Researcher: The target is a DUF3240 domain-containing protein from Hyphomicrobiales, with this sequence: MDQPVCKLTLVYLPASEAHIVELMLNADPPLQGFTTFEAEGHGHSFSNATMRERVRGRIARGMLIVVLPRVRVPSLLDEIRVKAAIADLVYWVEPVDAFGRLAPVTASSHGADTVTE

The starting binder is an antibody Fv: VH: QVQLQESGPGLVKPSETLSLTCTVSGGSVSSGGYQWGWIRQPPGKGLEWIGSIYSIGFAYYNPSLKSRVTISVDTSKNQFSLKMNSMTAADTAVYYCARSKLYYDSEIELYTSIVIDYWGQGTLVTVSS VL: QSALTQPPSVSGAPGQRVAISCTGSSAYIGADVSVHWYQQLPRTAPKLLIYGNNKRASGVPDRFSGSQSGTSASLVITGLQPEDEADYFCQSADLDLHRVVFGTGTKVTVL

Predicted starting complex, target first:
Amino acid sequence: MDQPVCKLTLVYLPASEAHIVELMLNADPPLQGFTTFEAEGHGHSFSNATMRERVRGRIARGMLIVVLPRVRVPSLLDEIRVKAAIADLVYWVEPVDAFGRLAPVTASSHGADTVTE
Amino acid sequence: QVQLQESGPGLVKPSETLSLTCTVSGGSVSSGGYQWGWIRQPPGKGLEWIGSIYSIGFAYYNPSLKSRVTISVDTSKNQFSLKMNSMTAADTAVYYCARSKLYYDSEIELYTSIVIDYWGQGTLVTVSS
Amino acid sequence: QSALTQPPSVSGAPGQRVAISCTGSSAYIGADVSVHWYQQLPRTAPKLLIYGNNKRASGVPDRFSGSQSGTSASLVITGLQPEDEADYFCQSADLDLHRVVFGTGTKVTVL
């Protein structure tokens, strides 16, 4: 039986990524897996920005996406806040209509018995 | 060895607001992944869950009490609190603070419950005119 | 009208076996819902006794055991001791609503 899942997206300063990734890899129970990527933040209100970054309205950002049970989100965010000591973390949660892993067909699943029954 | 200790007034007048505080020692309210909550027990009766909160501010409440309950966390004092408005005689009870967490069943790979692993000693709150 | 129903009391002599039932709808007891048990000694706070249907908390003697089948959970005390005289509560949760519910409670009396 599947529990409801959602997509959690995190945006953070690049210096925080190592701590966030370590926490995610060591999560108990384990998470299904997550993807990180580099991004550039745009705007004019950055708490950690230099004067030059404020004028240009751009700073480097790390991003992480993960699909997980919705019920796990508050506890995971609580863990991330504490362990990673993050001062400037943005997150959002999106519904996920379906999530799965596309498995290859195996030789045993091709057997005649499974076809007849 | 986490320990929880309730503090606050033992007597509240009808229609007034109850304020209770739970002090956490031997651990941190900010330790991550735990819910900090309140449970009450009228004298000689059963247990009623009031609500809980994660230290980042996500709070959950018993629907029967939600309109008059607020739970909050003060990480700088290592405390969490209960505020309950519009007290009546029916609210006379022992109030416990508690720590809880999601329970994961690894055999079926699902979250299946919430478990309470530490309780405070309890404090009696009497509502009388 | 409690979501989880327990007998009000059970009794036994020292050395005997007692069992406490906890029954509810499939939303609160079922194949994908775990039940926990708490012991409340006289004039004390409850403490965790059994979690995840059948796992003993740290320091709990092996004469305490738990099980779950269908919409019923059970706590069993074998070799009943005078210090087991207490109130016992089952507890589960509805995770969709993030709601914690307790059973009605059972007083165990040692004769």

Where is the site?

Modeller: Mostly on a helical stretch of the target from Val71 to Val82, along with Pro69 and Tyr91 in strands, and Met1 to Gln3 and Pro29 in loops. The structures are computed, so every effect on binding is a prediction rather than a measurement. Binder residues carry H: or L: for the heavy or light chain, and target residues have no prefix. Numbering runs sequentially along each chain. The template is the best design so far, initially the starting Fv.

Researcher: What happens with H:Tyr60Phe in CDR-H2 and H:Leu110Pro in CDR-H3?

Modeller: The pair is predicted to destabilize the complex, so the template stays. H:Phe60 settles against Pro74, which the tyrosine only grazes, but H:Pro110 gives up the leucine's contact with Gln3. New contacts elsewhere, with Pro30 and Met1, apparently do not compensate.

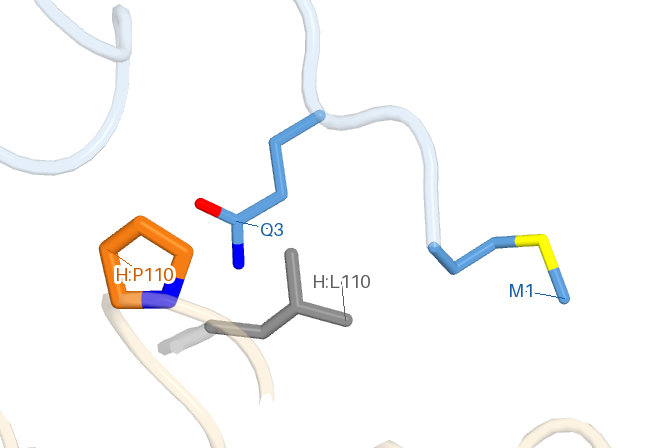
H:Leu110Pro near Met1 and Gln3, with the old side chain gray, the new one orange and target residues blue. Throughout, dashed lines are the polar contacts of just the one model drawn; the text counts only contacts that most of the models share.

Researcher: And H:Phe58Leu in CDR-H2 with H:Tyr111Arg in CDR-H3?

Modeller: Strong destabilization is predicted, and neither is kept. In the template, H:Phe58 covers Pro74, Leu77 and Tyr91. H:Tyr111 lies against Gln3, Pro29, Pro69, Val71 and Arg72, hydrogen bonding to Arg72 and, through its backbone, to Gln3. Rings plausibly suit these partly nonpolar surfaces, but the variant cannot be placed reliably, so its contacts are unknown.

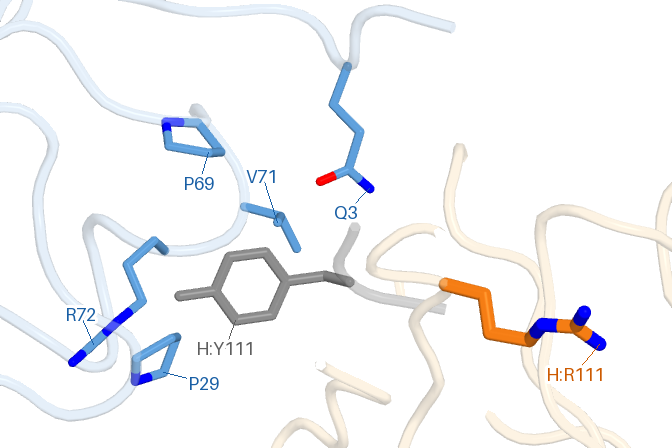
H:Tyr111Arg laid onto the template's pose, beside Gln3, Pro29, Pro69, Val71 and Arg72.

Researcher: What about H:Gly32Ser in CDR-H1 and L:Asp96Tyr in CDR-L3?

Modeller: They are predicted to destabilize the complex greatly and are dropped. H:Gly32 skims Asp78, Glu79 and Val82, while L:Asp96 has no lasting contact. With no dependable pose for the variant, these sparse contacts leave the loss unexplained.

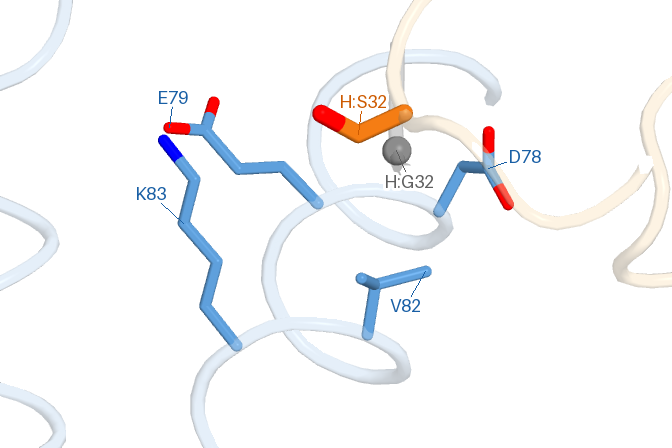
H:Gly32Ser beside Asp78, Glu79, Val82 and Lys83.

Researcher: How do H:Ser55Thr in CDR-H2 and L:Asp32Thr in CDR-L1 fare?

Modeller: This design is predicted to stabilize the complex and becomes the template. H:Ser55 hydrogen bonds to Asp78; the threonine bonds to it through the backbone and also rests on Val82. L:Thr32 meets Met1, where the aspartate has no steady partner. Threonine's methyl group may add useful nonpolar contact at either position.

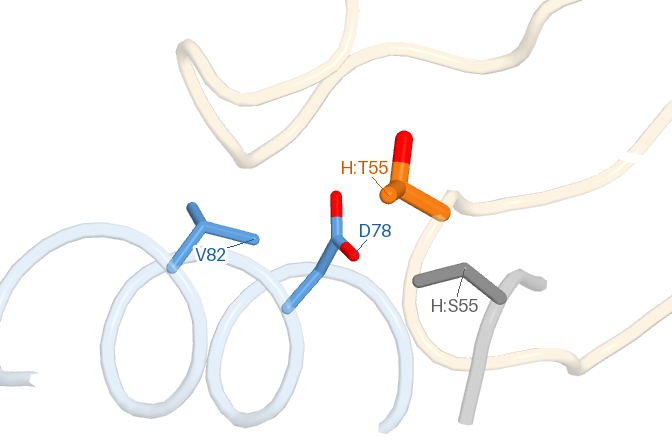
H:Ser55Thr beside Asp78 and Val82.

Researcher: What do H:Tyr34Arg in CDR-H1 and H:Tyr54Arg in CDR-H2 do?

Modeller: The complex is predicted to be much less stable, so the template stands. H:Tyr54 lies across Pro74, Ser75 and Asp78, and H:Tyr34 brushes Asp78. Arginine might seem a natural partner for that acid, yet no credible pose emerges. A flexible, charged chain may substitute poorly for a flat ring.

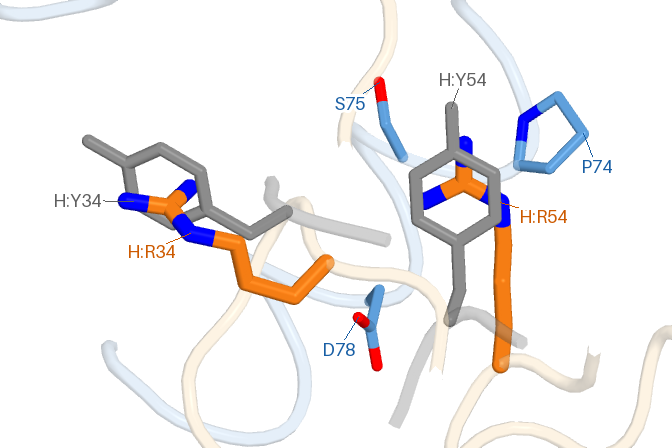
H:Tyr54Arg and H:Tyr34Arg near Pro74, Ser75 and Asp78.

Researcher: And H:Gly33Thr in CDR-H1 with H:Tyr111Ser?

Modeller: These are predicted to destabilize the complex severely and are discarded. The template's H:Gly33 backbone hydrogen bonds to Asp78, an approach that a branched side chain could hinder. Serine is also too small to span the surface under H:Tyr111. Both are inferences, since the variant's placement is uncertain.

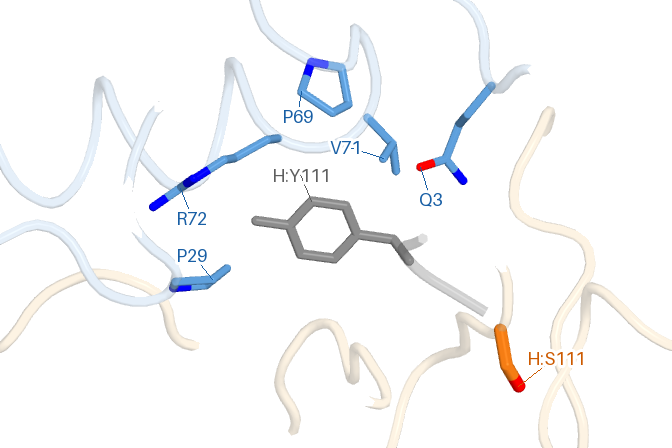
H:Tyr111Ser laid onto the template's pose, among Gln3, Pro29, Pro69, Val71 and Arg72.

Researcher: What comes of H:Tyr54Ser with H:Tyr104Glu in CDR-H3?

Modeller: A large predicted destabilization, leaving the template unchanged. The replacements remove one ring from the helix around Pro74 and another from Pro29. The new contacts cannot be trusted, but small or charged residues probably cover these prolines poorly.

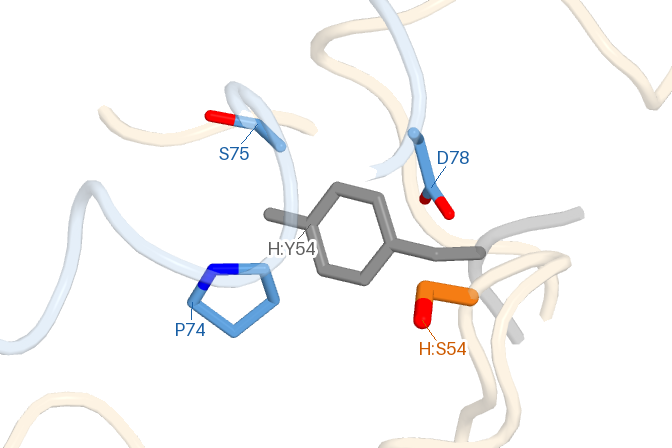
H:Tyr54Ser beside Pro74, Ser75 and Asp78.

Researcher: How about H:Tyr54His, H:Leu110Asp and H:Tyr111Phe?

Modeller: Together they are predicted to destabilize the complex sharply, and none carries forward. Histidine offers the helix a smaller ring, aspartate puts charge where leucine meets Gln3, and phenylalanine lacks the hydroxyl that may bond to Arg72. Without a reliable pose, any of these could be responsible.

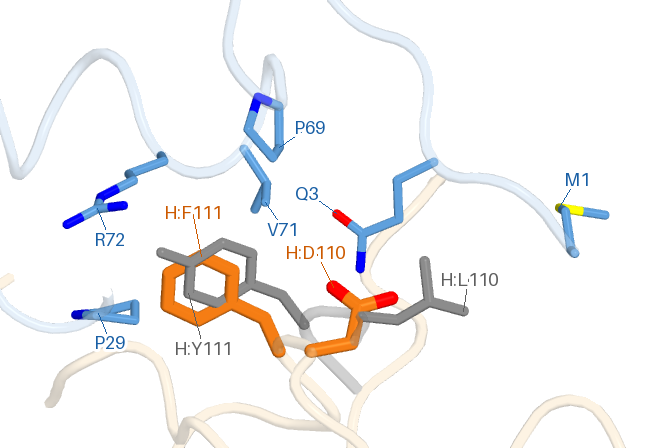
H:Tyr111Phe and H:Leu110Asp near Met1, Gln3, Pro29, Pro69, Val71 and Arg72.

Researcher: What about H:Ile56Gln and H:Phe58Glu, both in CDR-H2?

Modeller: The prediction is a heavily destabilized complex, so both are set aside. H:Gln56 keeps the backbone bond to Asp78 and still lies against Asp78 and Arg81, while H:Glu58 retains Pro74. Both lose Leu77, however, which suggests that this leucine needs hydrophobic partners.

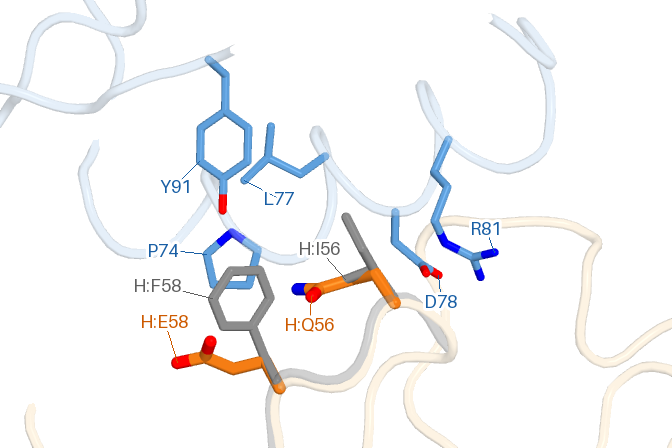
H:Ile56Gln and H:Phe58Glu with Pro74, Leu77, Asp78, Arg81 and Tyr91.

Researcher: And H:Leu110Arg with L:His98Phe in CDR-L3?

Modeller: They are predicted to stabilize the complex, and both join the template. H:Arg110 preserves the Gln3 contact and adds a hydrogen bond to the Met1 backbone, as its long chain and polar tip allow. L:Phe98 has no persistent contact, whereas histidine grazes Val71. H:Thr55 also shifts from Val82 to Arg81. The new bond may contribute, but nothing isolates it.

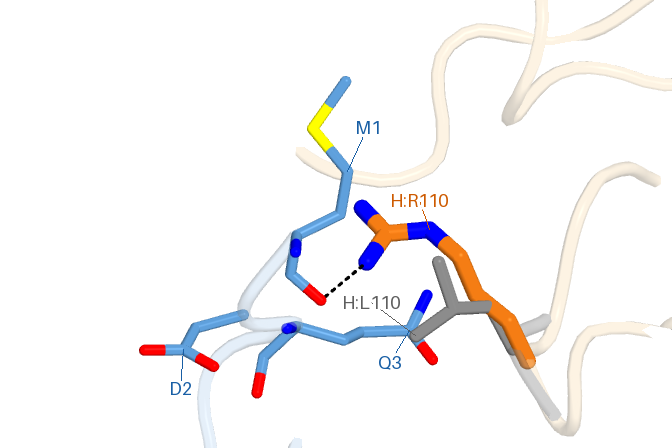
H:Leu110Arg beside Met1, Asp2 and Gln3.

Researcher: What happens with H:Thr55Asn and L:Thr32Ser?

Modeller: Destabilization is predicted, so both threonines stay. H:Thr55 leans on Arg81, while asparagine only brushes Asp78. Neither L:Thr32 in this template nor L:Ser32 touches the target consistently, making the lost Arg81 contact the likelier explanation.

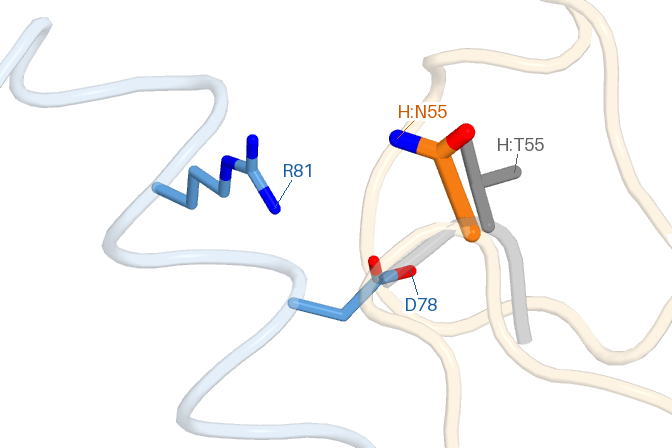
H:Thr55Asn near Asp78 and Arg81.

Researcher: How does H:Gly33Trp do with H:Leu102Ala in CDR-H3?

Modeller: The design is predicted to destabilize the complex greatly and is dropped. Tryptophan may crowd the place where the glycine backbone bonds to Asp78, and alanine shortens a side chain that reaches Val71. No trustworthy pose is available to confirm either idea.

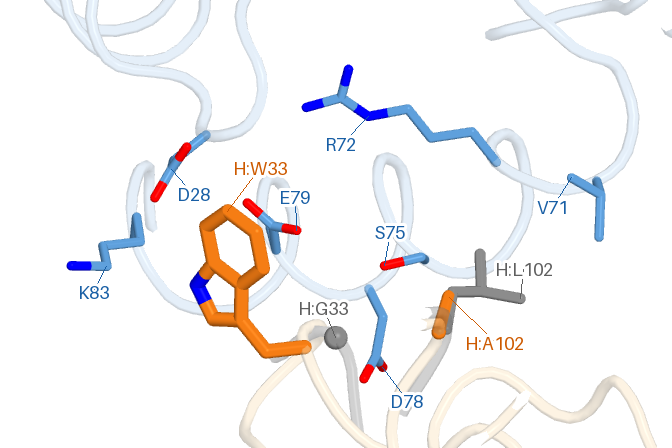
H:Gly33Trp and H:Leu102Ala laid onto the template's pose, near target residues including Val71, Ser75, Asp78 and Glu79.

Researcher: And H:Gly32Asn with L:Thr32Ile?

Modeller: These are predicted to destabilize the complex, and the template holds. Asparagine presses on Asp78, Glu79 and Val82, which glycine only skims, and L:Ile32 just reaches Met1. Contacts also appear with Arg70, Pro74 and Tyr91. Yet Asp78 loses its contact with H:Tyr54 and its bond to the H:Ile56 backbone, which may outweigh those additions.

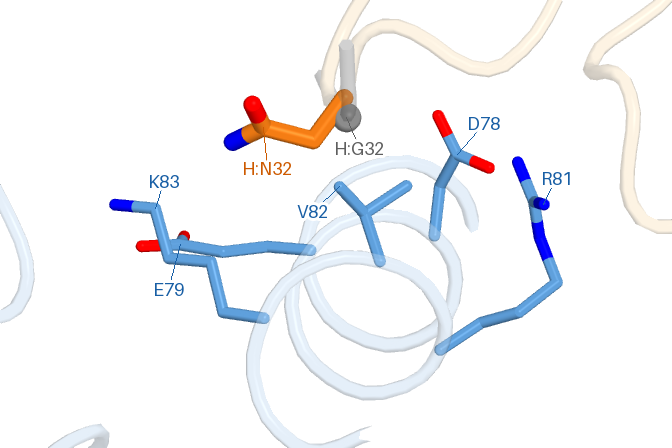
H:Gly32Asn beside Asp78, Glu79, Arg81, Val82 and Lys83.

Researcher: What about H:Tyr54Trp, H:Tyr104Ile and L:Thr32Trp?

Modeller: Predicted stability falls steeply, so none is retained. H:Trp54 keeps Pro74 and Ser75 but loses Asp78. H:Ile104 still meets Pro29, L:Trp32 gains Met1, and L:Phe98 gains Val71. The larger ring may fit poorly beside Asp78, though the contacts hardly explain so large a drop.

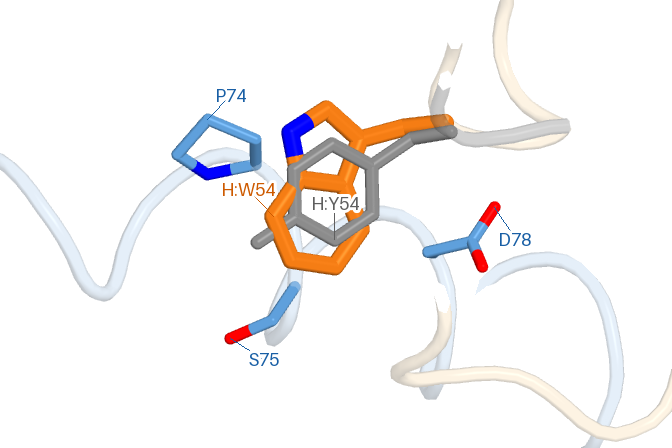
H:Tyr54Trp with Pro74, Ser75 and Asp78.

Researcher: What do L:Ala57Pro in CDR-L2, and L:Leu97Thr and L:Arg99Glu in CDR-L3, do?

Modeller: They are predicted to stabilize the complex, making this design the template. None of these positions has a sustained target contact before or after, although L:Phe98 takes over from L:Leu95 against Val71. An indirect effect on loop shape or charge is possible, but the contacts do not settle it.

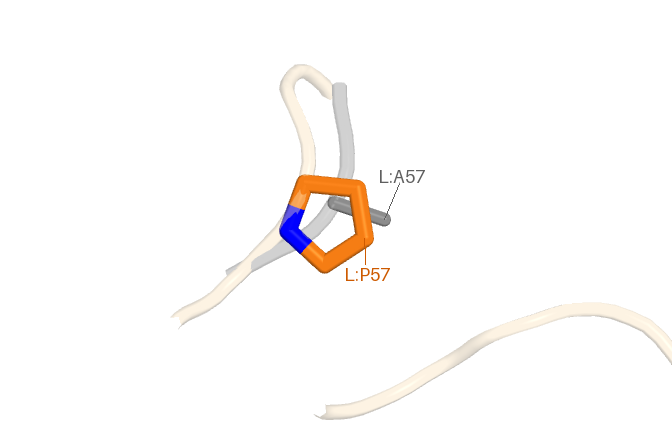
L:Ala57Pro, with no target residue close enough to draw.

Researcher: How about H:Phe58Val and H:Tyr111Leu?

Modeller: Strong destabilization is predicted, and the rings stay. Valine keeps Pro74 but misses Leu77. Leucine keeps the backbone bond to Gln3 and touches Pro29, Pro69 and Arg72, but loses the Arg72 hydrogen bond and the packing against Gln3 and Val71. Elsewhere, neighbours gain some contacts, while the H:Ser30 backbone loses its bond to Arg81. Being hydrophobic seems insufficient without the reach of the original residues.

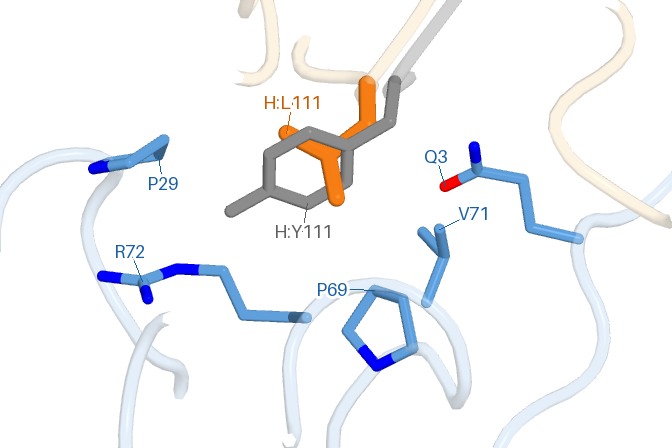
H:Tyr111Leu among Gln3, Pro29, Pro69, Val71 and Arg72.

Researcher: And H:Ser31Phe in CDR-H1 with H:Arg110Gln?

Modeller: Predicted stability is essentially unchanged, so the template remains. Like serine, H:Phe31 only grazes Asp78, Arg81 and Val82. H:Gln110 keeps Gln3 but loses the bond to Met1, suggesting that this bond is dispensable, unless the phenylalanine offsets its loss.

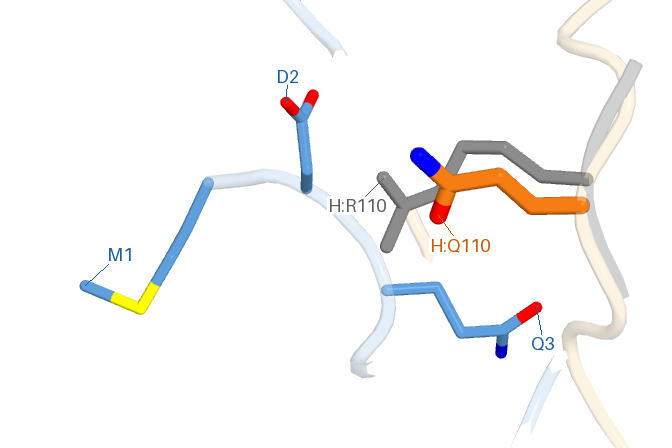
H:Arg110Gln beside Met1, Asp2 and Gln3.

Researcher: Which design is best overall?

Modeller: The one carrying H:Ser55Thr, H:Leu110Arg, L:Asp32Thr, L:Ala57Pro, L:Leu97Thr, L:His98Phe and L:Arg99Glu. Its complex is predicted to be far more stable than the starting one, with a confidently modelled interface. Its sequence is: VH: QVQLQESGPGLVKPSETLSLTCTVSGGSVSSGGYQWGWIRQPPGKGLEWIGSIYTIGFAYYNPSLKSRVTISVDTSKNQFSLKMNSMTAADTAVYYCARSKLYYDSEIERYTSIVIDYWGQGTLVTVSS VL: QSALTQPPSVSGAPGQRVAISCTGSSAYIGATVSVHWYQQLPRTAPKLLIYGNNKRPSGVPDRFSGSQSGTSASLVITGLQPEDEADYFCQSADLDTFEVVFGTGTKVTVL

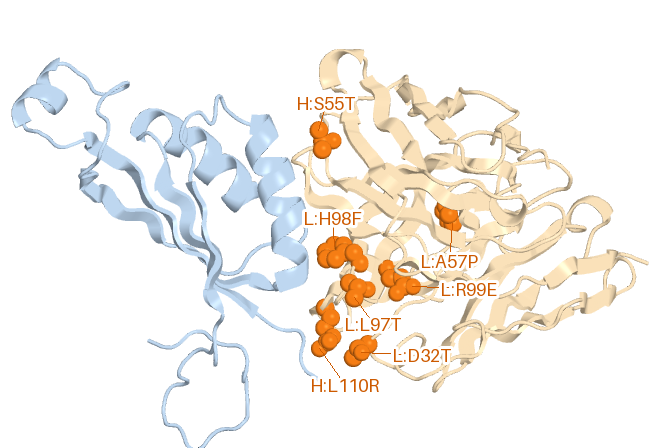
The whole final complex, with the target pale blue, the binder pale orange and side chains that differ from the start as orange spheres.

Researcher: So what does this target want from a binder?

Modeller: Every design combines replacements, so preferences at single positions are inferences. Along the helix, the predictions favor backbone hydrogen bonds to Asp78 from H:Gly33, H:Thr55 and H:Ile56, and to Arg81 from H:Ser30. They favor glycine at H:32 and H:33, tyrosine at H:54, threonine at H:55, and hydrophobic cover for Leu77 from H:Ile56 and H:Phe58.

Beside the helix, they favor H:Tyr111, whose ring and hydroxyl suit the patch formed by Gln3, Pro29, Pro69, Val71 and Arg72. Support comes from H:Tyr104 on Pro29, L:Phe98 on Val71, and a long polar residue at H:110, arginine or glutamine, against Gln3.

The predictions disfavor designs that replace H:Tyr54 or H:Tyr111, even with other aromatics, shrink H:Phe58, put polar groups over Leu77, enlarge those glycines, or place proline or aspartate at H:110. Extra contacts appear to be a poor trade when they disturb those around Asp78.